The target was a DUF960 domain-containing protein from Sporomusaceae.

Target sequence: MFTSKWYATRGIATEVGLDIQLTLWSMIDKRKKIGIEVDYLQVFELSINSKDGISVQKVIHRQECPPAIATYFLPIIETPIEMTIWAMDSEEYCMMLLPEEY

Starting nanobody, numbered sequentially along the chain: EVQLVESGGGLVQPGGSLTLSCAASGSDGSINIMAWYRQAPGKKRELVAGIFLSGGTVYMDSVKGRFTISRDNAKNSVYLQMNSLRAEDTAVYYCAALVEVGGTLNFYWGQGTLVTVSS

Predicted complex (target, then binder):
């Protein structure tokens, strides 16, 4: 699962910088590396975490079956964004997309 | 404070080969990605190849089959073997690393090494 060539939709390519895209893919890779079975749908909830007047990009990486959740902070991101991003495995390829693009 | 030092750039003929190396130092965390980016004059920086913690790899379409990325986790080093070089491969090549410490992820960049493919 998530072993095939990965692609991004126009929405992802326009709205999400390549550094963030690569970082999201690395979260799936880490989940596999630590031995958690990876679901065909990976969900990334990007949000803004404000503490002491400093805004930091937060990412919640979750899947349904088996249930798994991990939380990450990306402090180097200059302009944090709020959005939901999906990564889906279709056996022959993997796609990163916005939910409204499905 | 992660530092990345590239080496191996230079002048090479079309059809030739070159190996880029990058060593990471100062990391107290997991290096989840090591990657090579490139930037040609007047163009945006683009991902050339990346290698994940698991050993999985990604390549841009135009280099697939010609370039091979590998990593040596014991040395915190990444390599890019470039074969069948073309004029359009001329660029400054940057090493990058995604480092995780306690759920915090940061990218770090090297200073770049110039690759020129010319007769």
């Amino acid at each position: 699962m998530f072993t095939s060539k990965w692609y991004a939709t126009r929405g992802i390519a326009t709205e999400v910088g390549l550094d963030i895209q690569l970082t999201l893919w690395s979260m799936i890779d880490k989940r596999k590396k630590i031995g958690i079975e990876v679901d065909y749908l990976q969900v990334f909830e990007l949000s803004i975490n404000s503490k002491d007047g400093i805004s930091v990009q937060k990412v919640i990486h979750r899947q349904e079956c088996p249930p798994a959740i991990a939380t990450y902070f990306l402090p180097i991101i200059e302009t944090p964004i709020e959005m939901t991003i999906w990564a889906m495995d279709s056996e022959e390829y993997c796609m990163m997309l916005l939910p409204e693009e499905y | 404070e992660v530092q990345l030092v590239e080496s191996g750039g230079g002048l090479v003929q079309p059809g030739g080969s070159l190996t880029l190396s990058c060593a990471a130092s100062g990391s107290d965390g997991s290096i989840n990605i090591m990657a090579w980016y490139r930037q040609a004059p007047g163009k945006k920086r683009e991902l050339v190849a990346g290698i994940f913690l698991s050993g999985g790899t990604v390549y841009m379409d135009s280099v697939k089959g010609r370039f091979t990325i590998s990593r040596d986790n014991a040395k915190n080093s990444v390599y890019l073997q470039m074969n069948s070089l073309r004029a359009e491969d001329t660029a400054v090549y940057y090493c990058a690393a995604l480092v995780e410490v306690g759920g915090t992820l940061n990218f770090y960049w090297g200073q770049g090494t110039l690759v020129t493919v010319s007769s």

All structures and outcomes described here were computed predictions, and none was checked by experiment.

The first step was Leu105→Phe in the binder's CDR3, where leucine lay against target Tyr72 and Leu74 and shared a backbone hydrogen bond with target Phe73. After this replacement, the binder was predicted to bind more loosely, so the starting design remained the parent sequence. Phenylalanine kept those contacts and reached target Thr23 and Met27, but binder Phe52 lost target Asp29 and binder Asn106 lost target Pro75. The ring may have fitted only at a cost elsewhere.

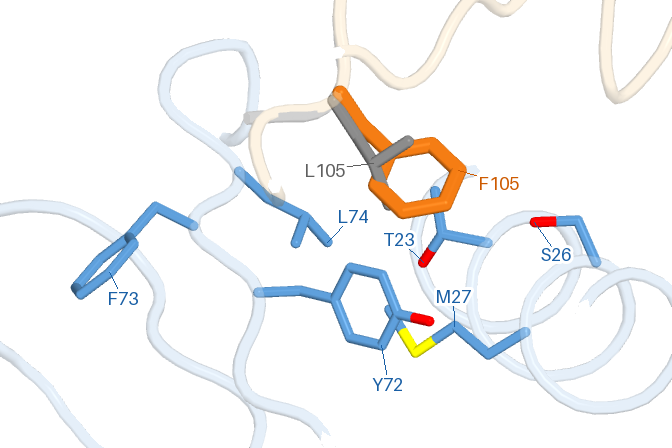
Leu105→Phe near target Thr23, Met27, Tyr72 and Leu74, with the old side chain gray, the new one orange and target residues blue. The close-ups each come from a single predicted structure, whose polar contacts are dashed; the text counts only contacts that most of the models share.

The next step combined Leu105→Phe with Phe52→Tyr in CDR2, where phenylalanine rested on the helical target residues Leu22, Trp25, Ser26 and Asp29. Given both replacements, predicted binding dropped sharply. No reliable bound arrangement emerged, and the larger loss than with Leu105→Phe alone cast suspicion on the tyrosine.

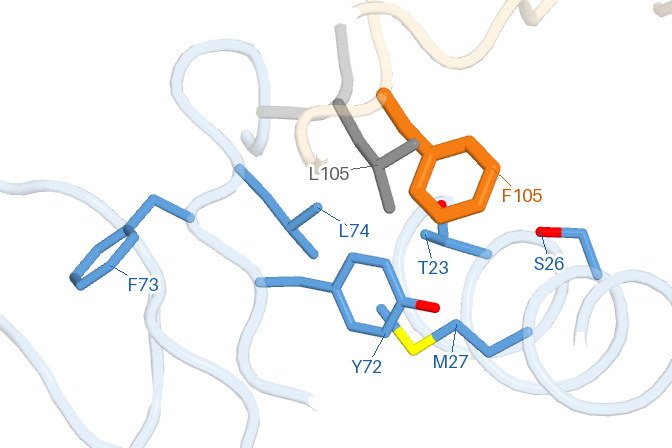
Leu105→Phe beside target Tyr72, Phe73 and Leu74.

Asn32→Phe changed a CDR1 residue that only grazed target Lys30. With it, the binder was expected to rank below the parent sequence. The ring reached target Ser26, Met27, Lys30 and Tyr72, while binder Glu100 stopped packing against target Lys30 and binder Phe107 left target Asp19. The added bulk perhaps displaced more useful contacts.

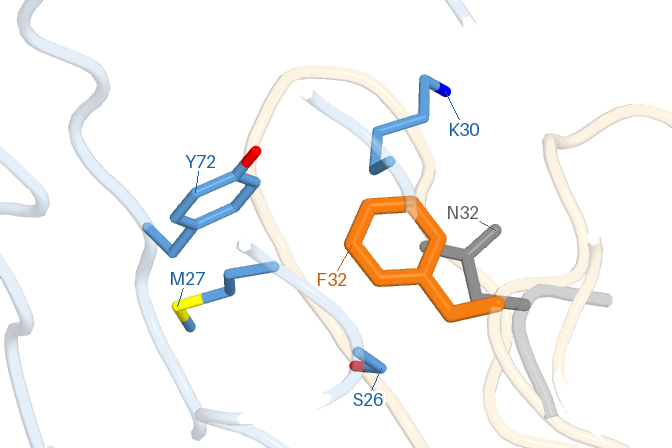
Asn32→Phe among target Ser26, Met27, Lys30 and Tyr72.

Gly56→Val, at a CDR2 position without a steady target contact, came together with Leu105→Phe beside the target strand. In the model, this variant bound the target less strongly than the parent sequence. The valine touched target Trp6 and the phenylalanine again added target Thr23 and Met27, but binder Leu53 and Ser54 lost their backbone hydrogen bonds to target Asp29. Valine may have constrained CDR2, although Leu105→Phe had already been unfavorable alone.

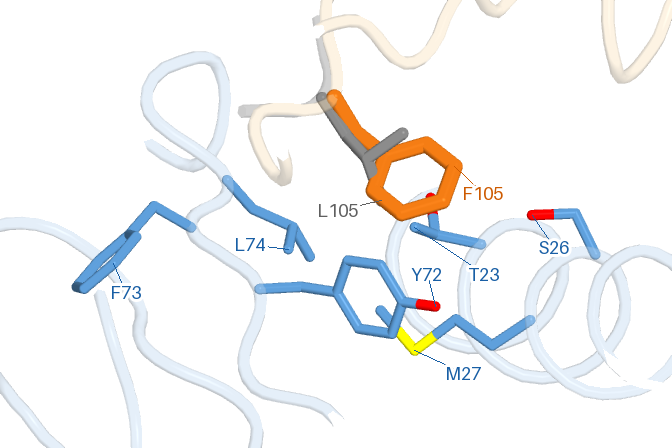
Leu105→Phe with target Thr23, Met27 and Phe73.

Phe52→Tyr was then made alone, adding a hydroxyl to the ring that lay on target Leu22, Trp25, Ser26 and Asp29. The computed verdict was a large loss in affinity. The variant could not be placed confidently on the target. One plausible reason was that this snug site had no room or partner for the hydroxyl.

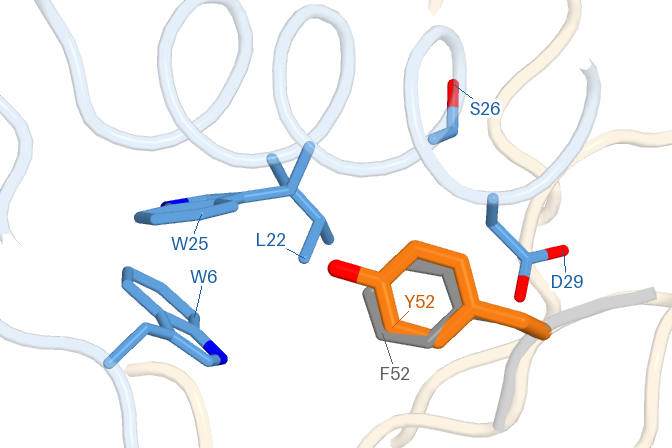
Phe52→Tyr laid onto the earlier design's pose, near target Leu22, Trp25, Ser26 and Asp29.

Val58→Ile and Thr104→Val altered residues that touched target Trp6 and Pro75, respectively. Following these replacements, modelled binding was enhanced, and both entered the parent sequence. Each new residue kept its predecessor's partner. A longer aliphatic chain against tryptophan and a methyl in place of a hydroxyl against proline could both have improved nonpolar packing, but neither was tested separately.

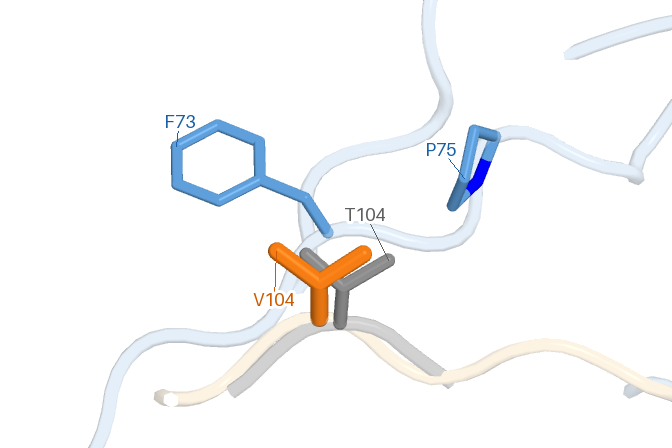
Thr104→Val beside target Phe73 and Pro75.

Leu98→Asn put an amide where a CDR3 leucine had leaned on target Thr23. After this step, the binder was expected to bind far more loosely. Asparagine hydrogen-bonded to target Thr23 and Ser26, and framework contacts shifted around target Leu18 and Leu22. The new bonds probably did not repay the cost of burying a polar group in place of leucine.

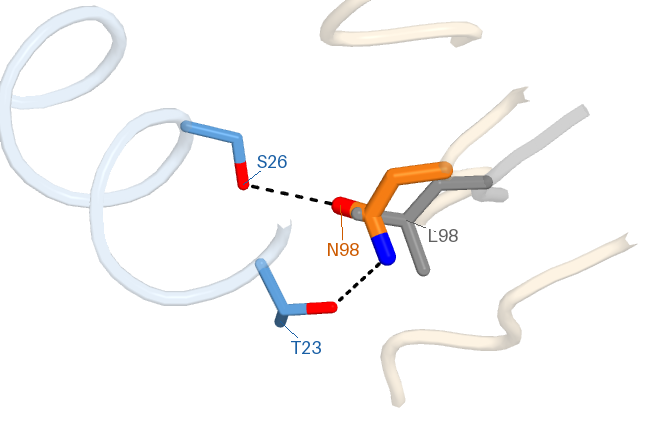
Leu98→Asn with target Thr23 and Ser26.

Phe52→Gln and Leu105→Met changed the ring on the target helix and the leucine on target Tyr72 and Leu74. Computed binding, given this pair, fell steeply. Methionine added target Met27, whereas glutamine kept only target Trp25, and both CDR2 backbone bonds to target Asp29 disappeared. Losing the broad aromatic surface seemed the likelier cause, though the pairing left that open.

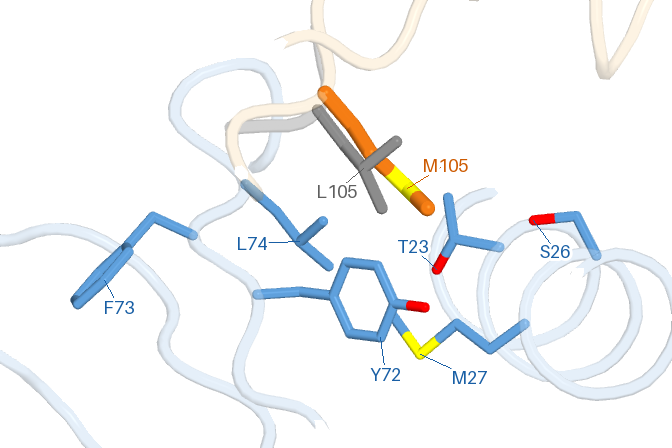
Leu105→Met near target Met27, Tyr72, Phe73 and Leu74.

Ile33→Leu moved the branch point of a CDR1 side chain that contacted target Leu22 and Ser26. With this replacement, the binder ranked above the parent sequence in predicted binding, and the change was carried forward. Leucine kept only target Leu22, while binder Leu105 gained target Thr23. Its shape may have let the surrounding interface settle better.

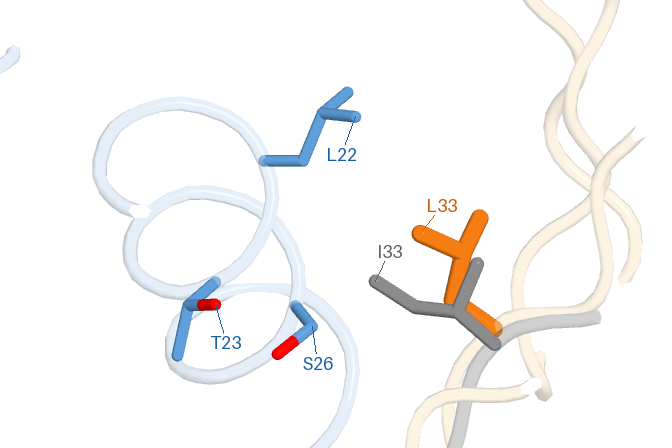
Ile33→Leu beside target Leu22, Thr23 and Ser26.

Leu105→Phe returned on this parent sequence, whose leucine touched target Thr23, Tyr72 and Leu74. As modelled, the variant bound the target about as strongly as its parent, and it was not kept. The ring added target Met27, but binder Phe52 traded target Asp29 for Trp6, and binder Ile58 and Asn106 lost their contacts. Gains again came with losses, and the balance apparently depended on the surrounding sequence.

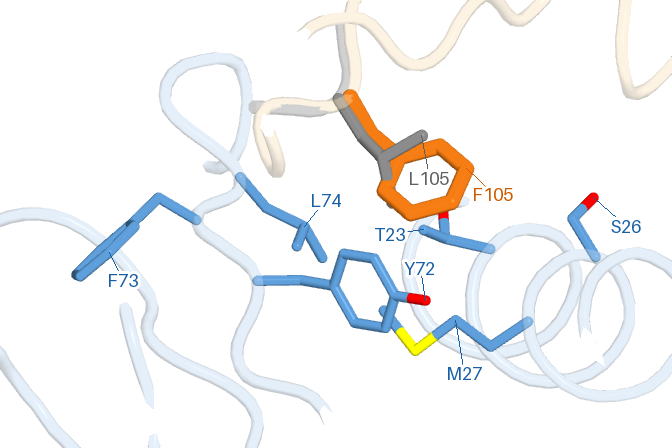
Leu105→Phe among target Thr23, Met27, Tyr72 and Leu74.

Val104→Trp enlarged the side chain resting on target Pro75. The prediction here was no real difference in affinity, and valine stayed. Tryptophan met target Val56 and Phe73 instead, while target Trp6 passed from binder Ile58 to Phe52. One nonpolar patch seemed to substitute for another.

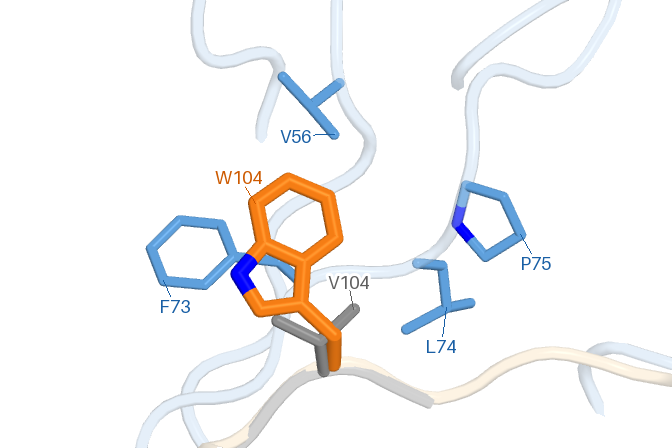
Val104→Trp with target Val56, Phe73, Leu74 and Pro75.

Ser54→Lys replaced a serine that hydrogen-bonded to target Asp29 through both backbone and side chain. Following this step, predicted binding was greatly reduced. There was no dependable model of the complex to inspect. Despite its complementary charge, the long lysine probably could not reproduce serine's close hydrogen bonding.

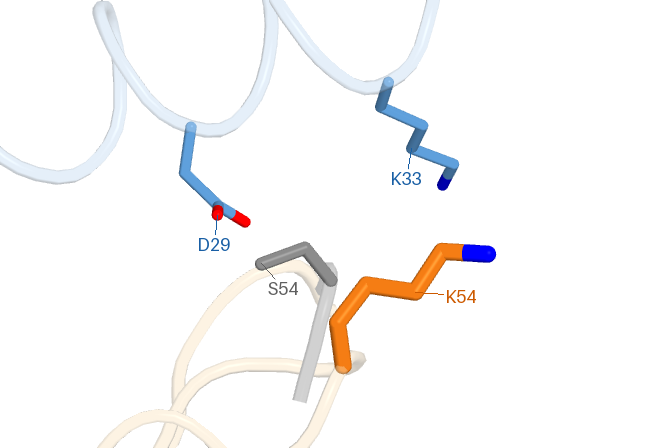
Ser54→Lys near target Asp29 and Lys33.

Gly56→Val and Leu98→Asn changed a glycine with no regular partner and the leucine on target Thr23. After both, the binder was predicted to hold far more loosely. Valine scarcely reached target Asp29, asparagine hydrogen-bonded to target Ser26 but left Thr23, and binder Phe107 lost target Asp19. This fitted the earlier penalty for Leu98→Asn, although valine's share was unknown.

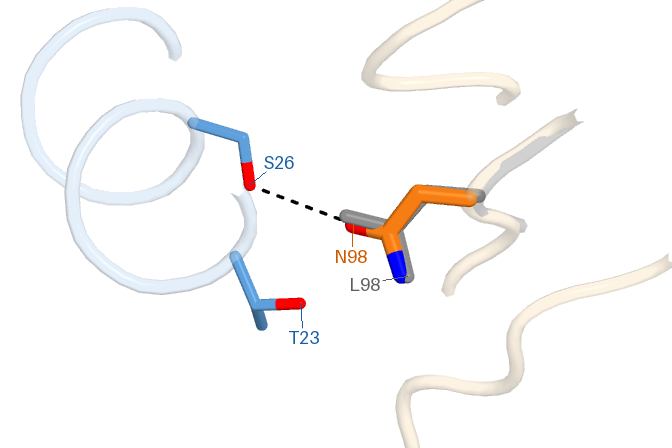
Leu98→Asn beside target Thr23 and Ser26.

Asn32→Phe and Phe52→Tyr altered an asparagine that brushed target Ser26, Asp29 and Lys30 and a ring seated on target Trp25, Ser26 and Asp29. Given this combination, expected binding dropped sharply. Tyrosine retained the ring's contacts and binder Phe32 met target Ser26, Lys30 and Tyr72, but binder Glu100 lost its salt bridge to target Lys30. That loss may have contributed, and each replacement had also fared poorly alone.

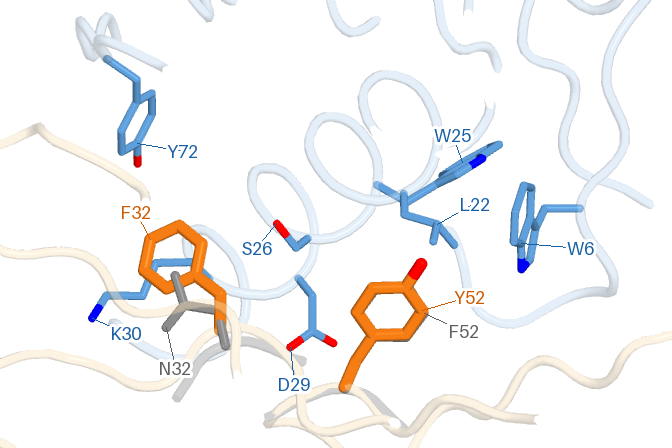
Phe52→Tyr and Asn32→Phe with target Trp25, Ser26, Asp29, Lys30 and Tyr72.

Phe52→Met and Leu98→Ser replaced that same CDR2 ring and the leucine against target Thr23. With them, the binder was predicted to rank far below the parent sequence. Methionine kept the ring's partners and added target Trp6, but serine made no lasting contact, and binder Leu53 lost its backbone bond to target Asp29. Poorer packing at position 98 was a plausible cause, though not separable from the methionine's effect.

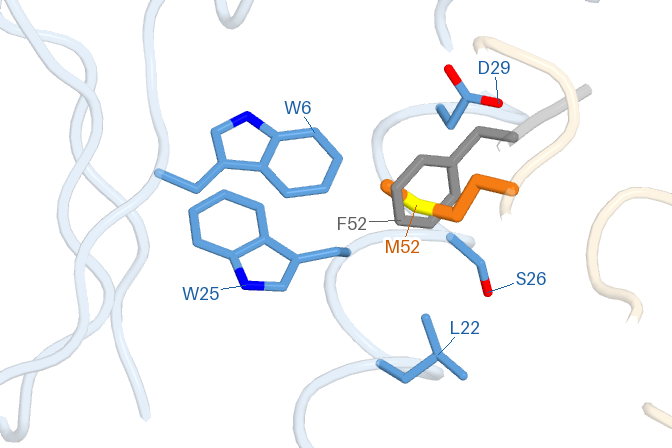
Phe52→Met among target Trp6, Trp25, Ser26 and Asp29.

Ser54→Pro changed the serine hydrogen-bonded to target Asp29. This variant was computed to bind the target much less strongly than the parent sequence. Proline only skimmed that aspartate, although binder Phe52 gained target Leu22 and binder Phe107 gained target Ile76. Proline has neither a hydroxyl nor a backbone NH to donate, which likely explained the loss.

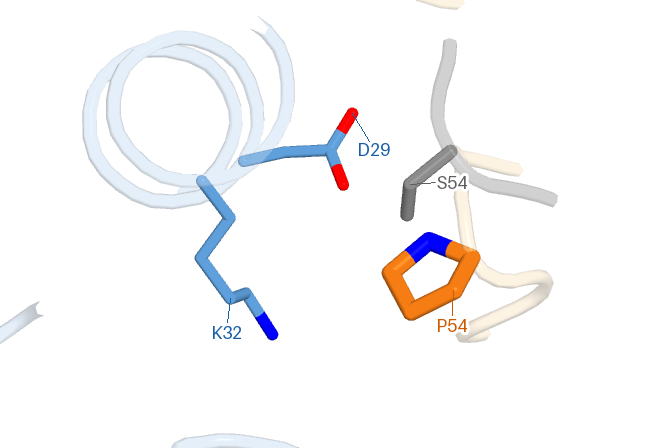
Ser54→Pro near target Asp29 and Lys32.

The best design carried Ile33→Leu, Val58→Ile and Thr104→Val, had a confidently modelled interface, and was predicted to bind better than the starting nanobody.

Final sequence: EVQLVESGGGLVQPGGSLTLSCAASGSDGSINLMAWYRQAPGKKRELVAGIFLSGGTIYMDSVKGRFTISRDNAKNSVYLQMNSLRAEDTAVYYCAALVEVGGVLNFYWGQGTLVTVSS

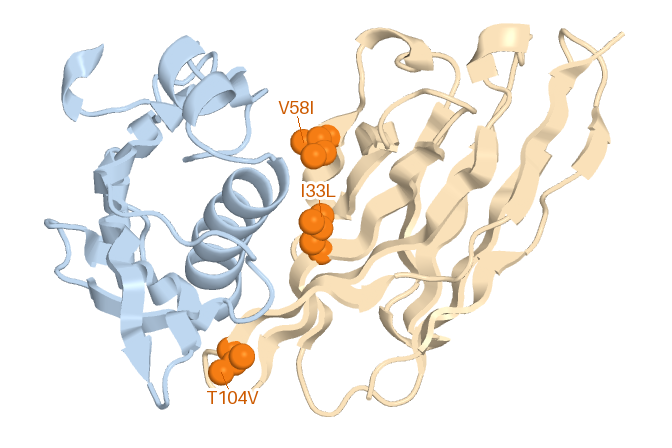
The final complex, with the target pale blue, the binder pale orange and the side chains that differ from the start as orange spheres.

The predictions favored a binder that met the target helix with phenylalanine at 52, leucines at 33 and 98, and a small hydrogen-bond donor, Ser54, facing target Asp29. Aliphatic side chains suited the neighboring surface: binder Ile58 on target Trp6, binder Val104 on target Pro75, and binder Leu105 on target Tyr72 and Leu74. The favored design also kept backbone bonds from binder Gly103 and Leu105 to target Phe73, and salt bridges from binder Asp61 and Glu100 to target Lys5 and Lys30, respectively, although their value was never isolated.

On the binder, the predictions argued against tyrosine at 52, polar residues at 98, lysine or proline at 54, and phenylalanine at 32, while aromatic rings at 104 or 105 brought no gain. They favored small adjustments of nonpolar shape that preserved the hydrogen bonds to target Asp29 over bulkier side chains that merely touched more of the target.